Engineer: The target is the sulfur reduction protein DsrE from Methanofollis: MESYRAIFHLDESAKAPLVFANLGNLLDDLGGSVVVEVVANSEGVKAFLLTGQYTGRFREYAEQGVQFAVCANSLRALGFTRDDFPRAVRVVPSGVGEIVRRQAEGYAYIRP

The starting nanobody, numbered sequentially along its chain, is: EVQLVESGGGLVQPGGSLRLSCAASGFTFSKSVMSWVRQAPGKGLEWVATINSSSSYIDYVDSVKGRFTISRDNAKKSLYLQMNSLRAEDTAVYYCAAAAKSLDSDGEPRDYRGQGTLVTVSS

Analyst: All structures and binding effects here are computed, not measured.

Engineer: The first trial makes two swaps in the binder's CDR3 loop, E to Y at position 108 and D to Y at position 111. E108 forms a salt bridge with target R87, while D111 forms one with target R59 and rests against L50. What happens?

Analyst: The modelled interface improves, and this becomes the baseline. Y108 lies against target R87, and Y111 covers target L50 and T51. Binder S35 and W47 also gain packing against target T51 and G52, respectively. Broad aromatic contact may be worth more than the lost salt bridges, though neither swap can be credited alone.

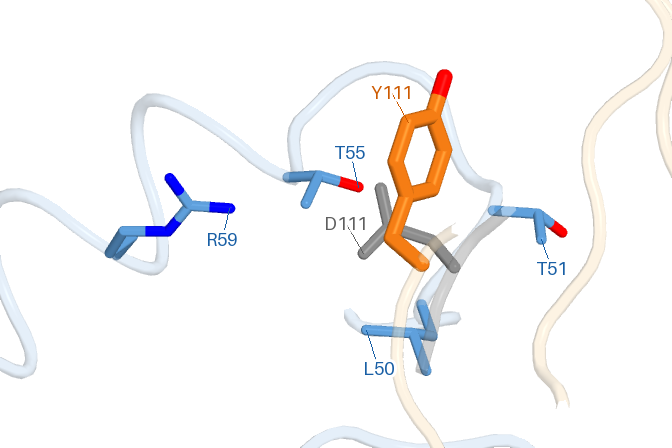
D to Y at position 111, with the old side chain gray, the new one orange, and target L50, T51, T55 and R59 blue. Dashes in these pictures mark polar contacts in a single prediction; some don't hold up in repeat predictions, and the text doesn't count them.

Engineer: What about K to S at position 31, in CDR1? The lysine only grazes target D84.

Analyst: That is expected to help, and it is carried forward. Serine is just as marginal a neighbor of D84, so the contacts don't explain the gain.

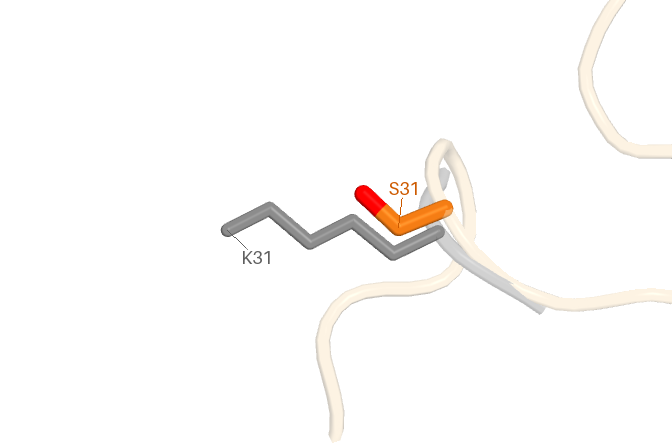
K to S at position 31, with no target residue close enough to draw.

Engineer: Binder Y111 sits against target L50 and T51. How does Y to L at position 111 fare?

Analyst: It underperforms badly in silico, so tyrosine stays. The binder no longer has a reliable predicted placement. Leucine is hydrophobic, but its branched shape may cover this patch less well than a long, flat side chain.

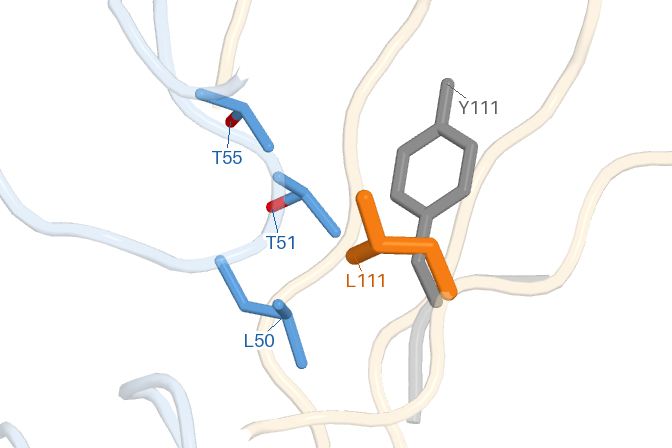
Y to L at position 111, overlaid on the earlier pose beside target L50, T51 and T55.

Engineer: Next come D to T at position 59, in CDR2, and K to R at position 101, in CDR3. The old residues form salt bridges with target K46 and D83, respectively.

Analyst: The pair is far inferior by the score and is dropped. No trustworthy pose emerges. Threonine removes a negative charge, while arginine keeps a positive one in a different shape; either could be responsible.

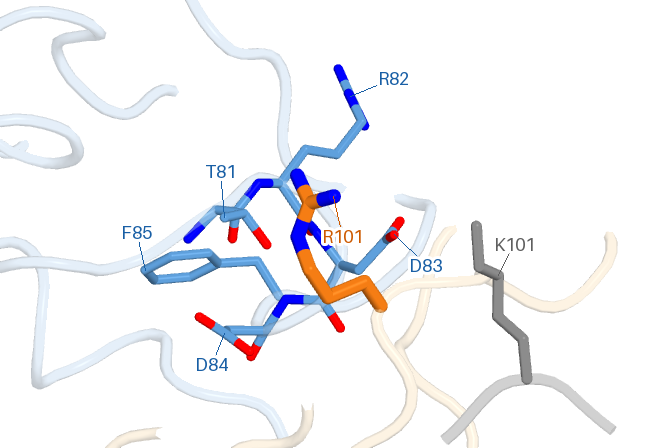
K to R at position 101, overlaid on the earlier pose near target T81 through F85.

Engineer: In CDR2, Y57 hydrogen-bonds to target K46 and leans on both K46 and F80. What does Y to F at position 57 do?

Analyst: It outperforms the baseline in silico and is kept. The ring still meets target K46 and F80. The hydroxyl seems dispensable, perhaps because its hydrogen bond doesn't repay the cost of shedding water.

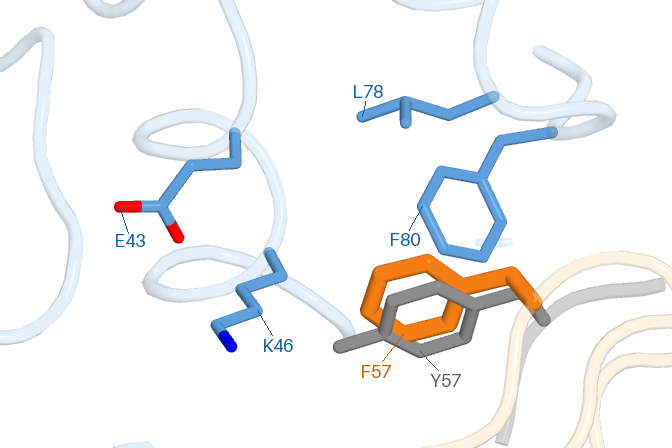
Y to F at position 57, among target E43, K46, L78 and F80.

Engineer: Now take D to E at position 59 with Y to R at position 111. D59 pairs with target K46, and Y111 covers target L50 and T51.

Analyst: By the model, this variant is much less likely to bind, and the baseline holds. Its placement is uncertain. Glutamate may overreach the lysine, or arginine may sit poorly near target L50 and the positive R59; the trial can't separate these.

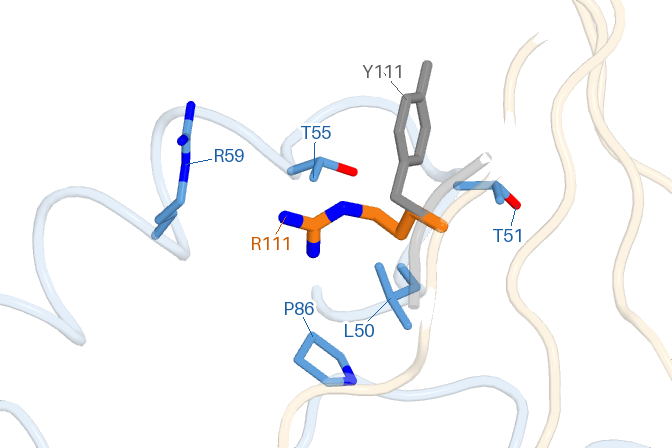
Y to R at position 111, overlaid on the earlier pose near target L50, T51, T55, R59 and P86.

Engineer: V33 in CDR1 touches target D84 and makes a backbone hydrogen bond to it. How about V to F at position 33?

Analyst: The modelled interface deteriorates sharply, so valine remains. There is no dependable pose to inspect, but the ring may be too large to allow that close backbone approach.

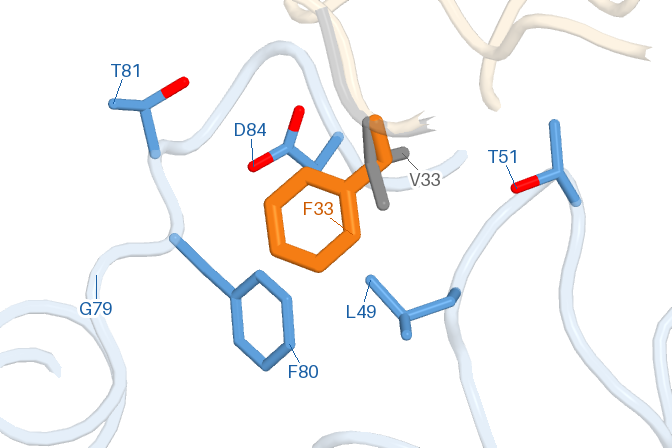
V to F at position 33, overlaid on the earlier pose near target L49, T51, F80 and D84.

Engineer: And F to V at position 57, where the ring contacts target K46 and F80?

Analyst: The two are about level by the score, and the baseline keeps phenylalanine. Valine settles against target L78 instead. One hydrophobic contact apparently substitutes for another, suggesting that a ring isn't essential here.

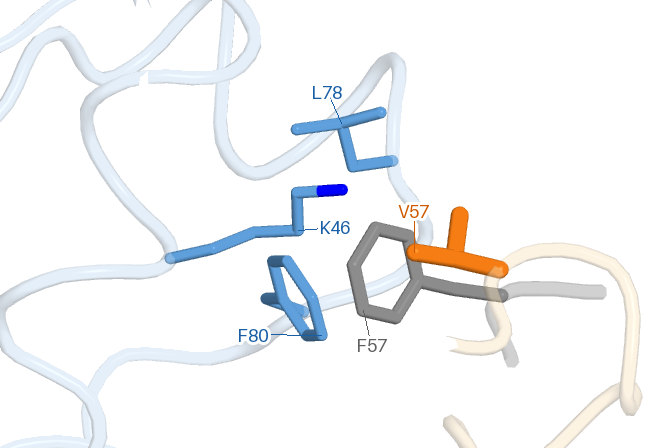
F to V at position 57, beside target K46, L78 and F80.

Engineer: Another trial combines F to W at position 57 with P to G at position 109. F57 meets target K46 and F80, while P109 nestles against target L50 and D83.

Analyst: Together they are expected to hurt greatly, and neither is adopted. The model can't settle on a binding geometry. Tryptophan might crowd its site, or glycine might loosen CDR3 while removing proline's contacts.

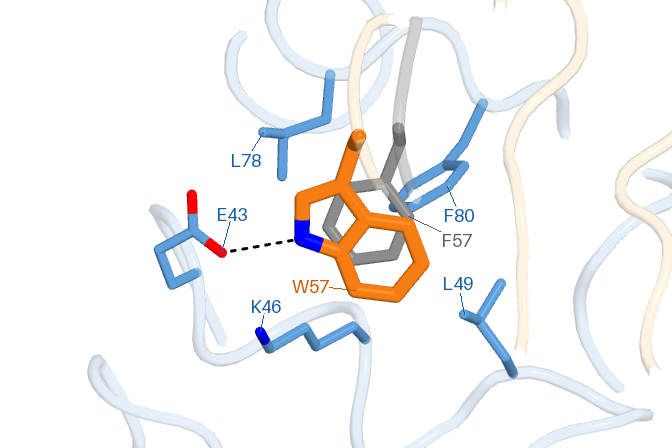
F to W at position 57, near target E43, K46, L49, L78 and F80.

Engineer: Binder S56 only brushes target L78 and G79. What follows from S to R at position 56?

Analyst: It underperforms by a wide margin in silico, so serine stays. The pose is unreliable, and serine's faint contacts don't explain such a loss. Possibly this CDR2 turn accommodates a large side chain poorly.

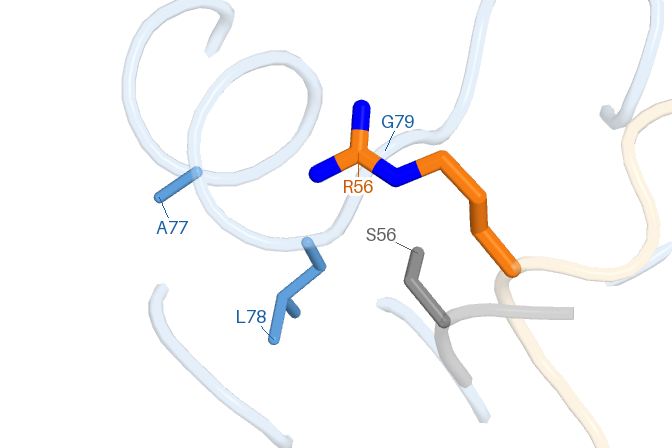
S to R at position 56, beside target A77, L78 and G79.

Engineer: Consider V to L at position 33 plus D to N at position 59. The valine lies against target D84, and the aspartate pairs with target K46.

Analyst: By the score, that is greatly inferior to the baseline, which stands. No convincing complex is predicted. Leucine adds bulk and asparagine cannot form a salt bridge, so either or both may contribute.

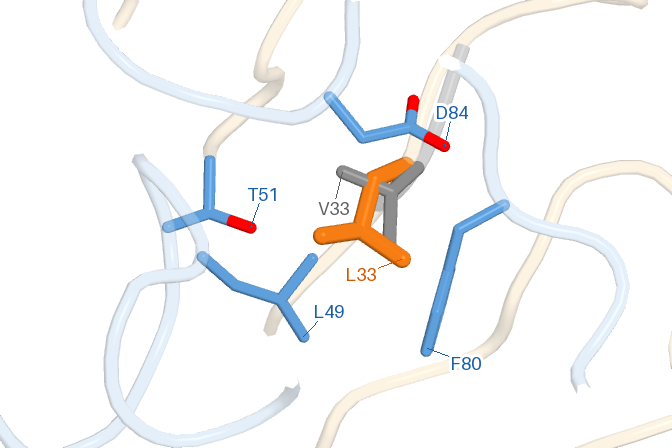
V to L at position 33, overlaid on the earlier pose near target L49, T51, F80 and D84.

Engineer: What of S to D at position 53 with K to Y at position 101? S53 scarcely reaches target G79, while K101 lies along target D83 in a salt bridge.

Analyst: Binding becomes far less likely by the model, and both swaps are discarded. The new contacts can't be assigned. Adding a negative charge and removing a positive one may be unfavorable when facing the target's acidic D83 and D84.

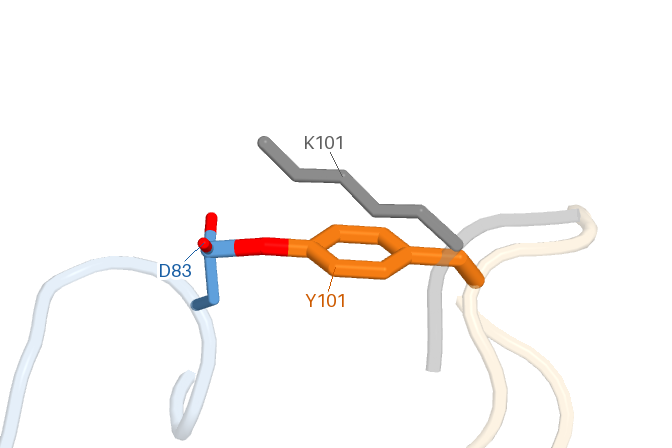
K to Y at position 101, beside target D83.

Engineer: Binder N52 hydrogen-bonds to the backbone of target L78 and G79, and touches F80. How does N to S at position 52 compare?

Analyst: It is expected to hurt severely, so asparagine is retained. The model loses confidence in the pose. Serine can form hydrogen bonds too, but probably lacks the reach and geometry of the amide.

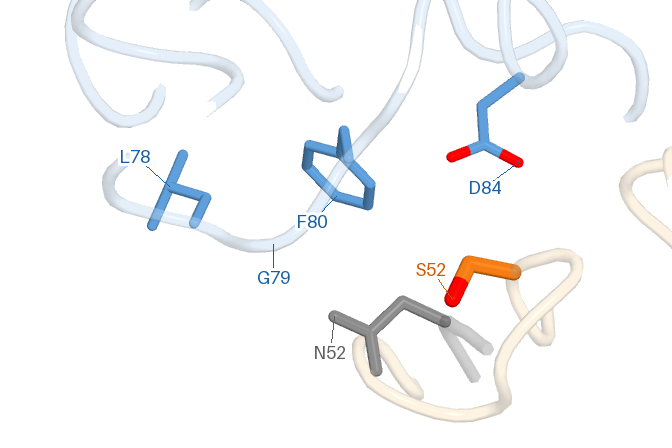
N to S at position 52, near target L78, G79, F80 and D84.

Engineer: Suppose the swap is V to Y at position 33, replacing the valine that sits against target D84.

Analyst: The variant heavily underperforms in silico and is set aside. It has no well-defined placement. As with phenylalanine, excess bulk is a plausible cause, which also fits the paired trial containing leucine.

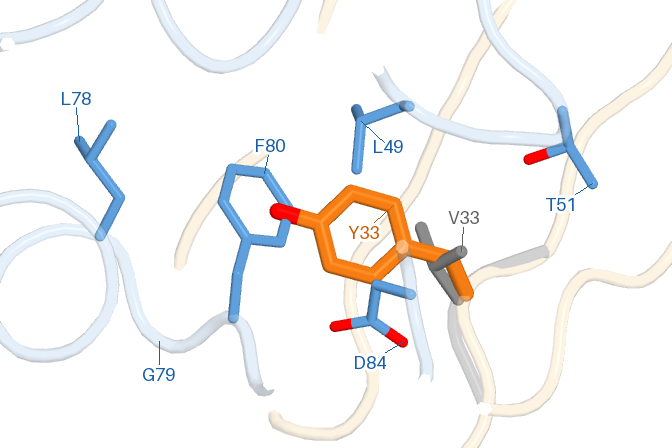
V to Y at position 33, overlaid on the earlier pose near target L49, T51, F80 and D84.

Engineer: Then there is D to Q at position 59 with Y to D at position 108. D59 bridges to target K46, and Y108 rests on target R87.

Analyst: The modelled interface deteriorates greatly, leaving the baseline unchanged. Aspartate could in principle pair with R87, but no credible pose supports that. The loss may reflect the missing charge at 59, the missing ring at 108, or both.

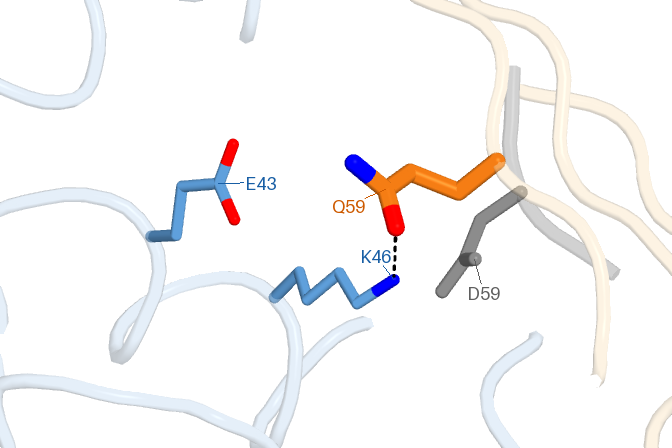
D to Q at position 59, beside target E43 and K46.

Engineer: In the baseline, D106 of CDR3 forms a salt bridge with target R87. What does D to N at position 106 give?

Analyst: A design far inferior by the score, so aspartate stays. The predicted arrangement becomes doubtful. Asparagine is nearly the same size but neutral, which points to charge as the important feature.

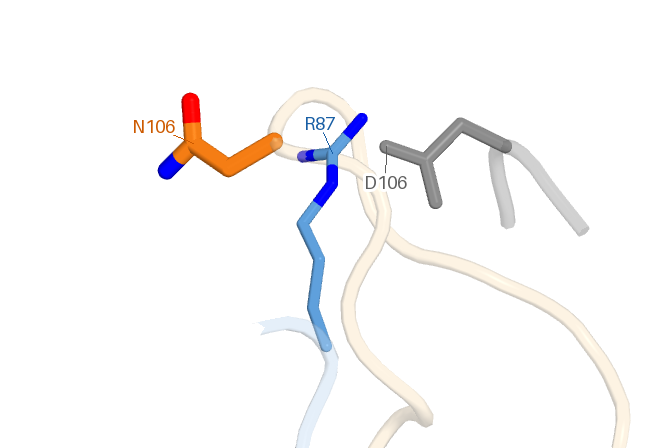
D to N at position 106, overlaid on the earlier pose beside target R87.

Engineer: How about N to Y at position 52? The asparagine holds the target backbone at L78 and G79 and contacts F80.

Analyst: The model makes this much less likely to bind, and it isn't kept. The binder adopts a different pose, with Y52 against target L49 and D84 and hydrogen-bonded to the backbone of L50. The ring presumably can't fit where the amide does, and its new contacts don't appear to compensate.

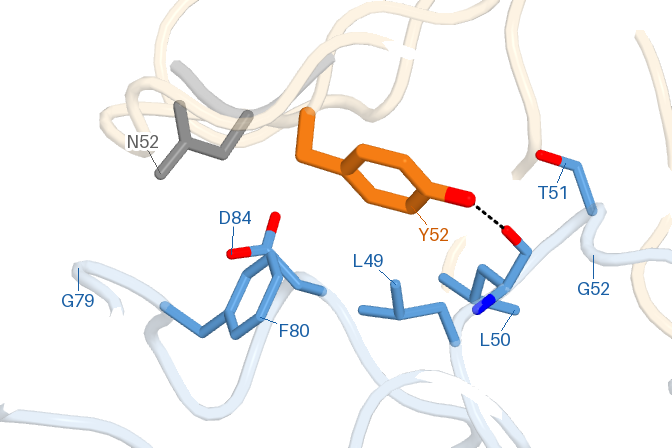
N to Y at position 52, near target L49, L50, G79, F80 and D84.

Engineer: What happens with Y to H at position 111, where tyrosine covers target L50 and T51?

Analyst: That swap is expected to hurt a great deal, so the baseline keeps tyrosine. The binder can't be placed with confidence. Histidine is smaller and more polar; taken with leucine, it suggests that neither a ring nor hydrophobicity alone is enough.

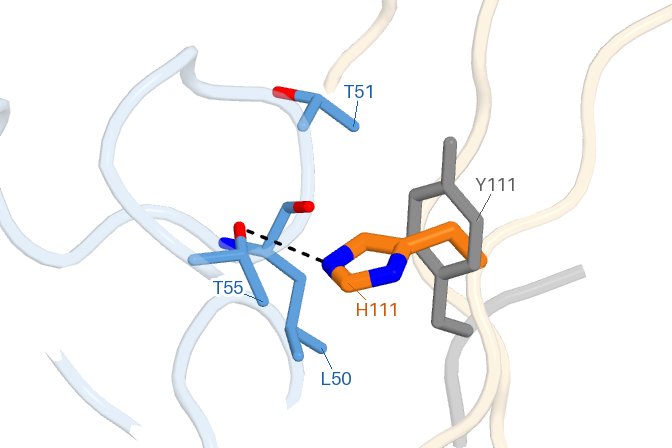
Y to H at position 111, beside target L50, T51 and T55.

Engineer: And S to L at position 56, where serine lightly skims target L78 and G79?

Analyst: In silico it underperforms drastically and is rejected. No clear pose results. Since hydrophobic leucine and charged arginine fare alike, size or the turn's shape may matter more than charge, though the contacts don't establish this.

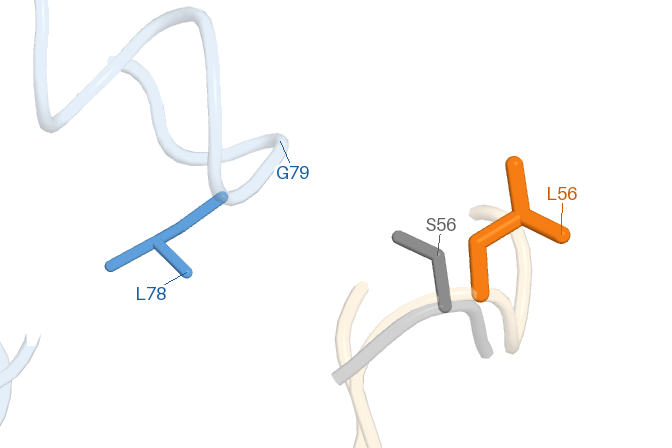
S to L at position 56, beside target L78 and G79.

Engineer: Which design is best overall?

Analyst: The one carrying K to S at position 31, Y to F at position 57, E to Y at position 108 and D to Y at position 111. It is far superior to the start by the score, and its interface is confidently predicted.

Its sequence is: EVQLVESGGGLVQPGGSLRLSCAASGFTFSSSVMSWVRQAPGKGLEWVATINSSSSFIDYVDSVKGRFTISRDNAKKSLYLQMNSLRAEDTAVYYCAAAAKSLDSDGYPRYYRGQGTLVTVSS

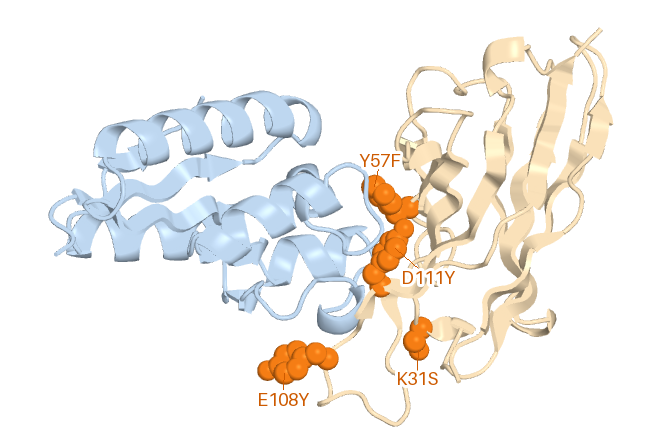
The whole final complex, with the target pale blue, the binder pale orange, and side chains that differ from the start as orange spheres.

Engineer: So what does this target want from a binder?

Analyst: The predictions favor tyrosine at binder position 111 over target L50 and T51, asparagine at 52 to hydrogen-bond with the target backbone at L78 and G79, and a negative charge at 106 facing target R87. They also favor compact valine at 33 against target D84, and a nonpolar side chain at 57, where phenylalanine and valine do about equally well.

The favored design also pairs binder D59 with target K46 and binder K101 with target D83, while binder Y108 rests on target R87 and binder P109 on target L50 and D83. These positions change only in paired swaps, so their individual importance is less certain. Binder S35, W47, A97 and A99 line the target's loop from L50 to Q53, but are never varied.

By the model, the things to avoid are bulky side chains at binder positions 33 and 56, shrinking or enlarging N52, neutralizing D106, and trading Y111 for leucine or histidine.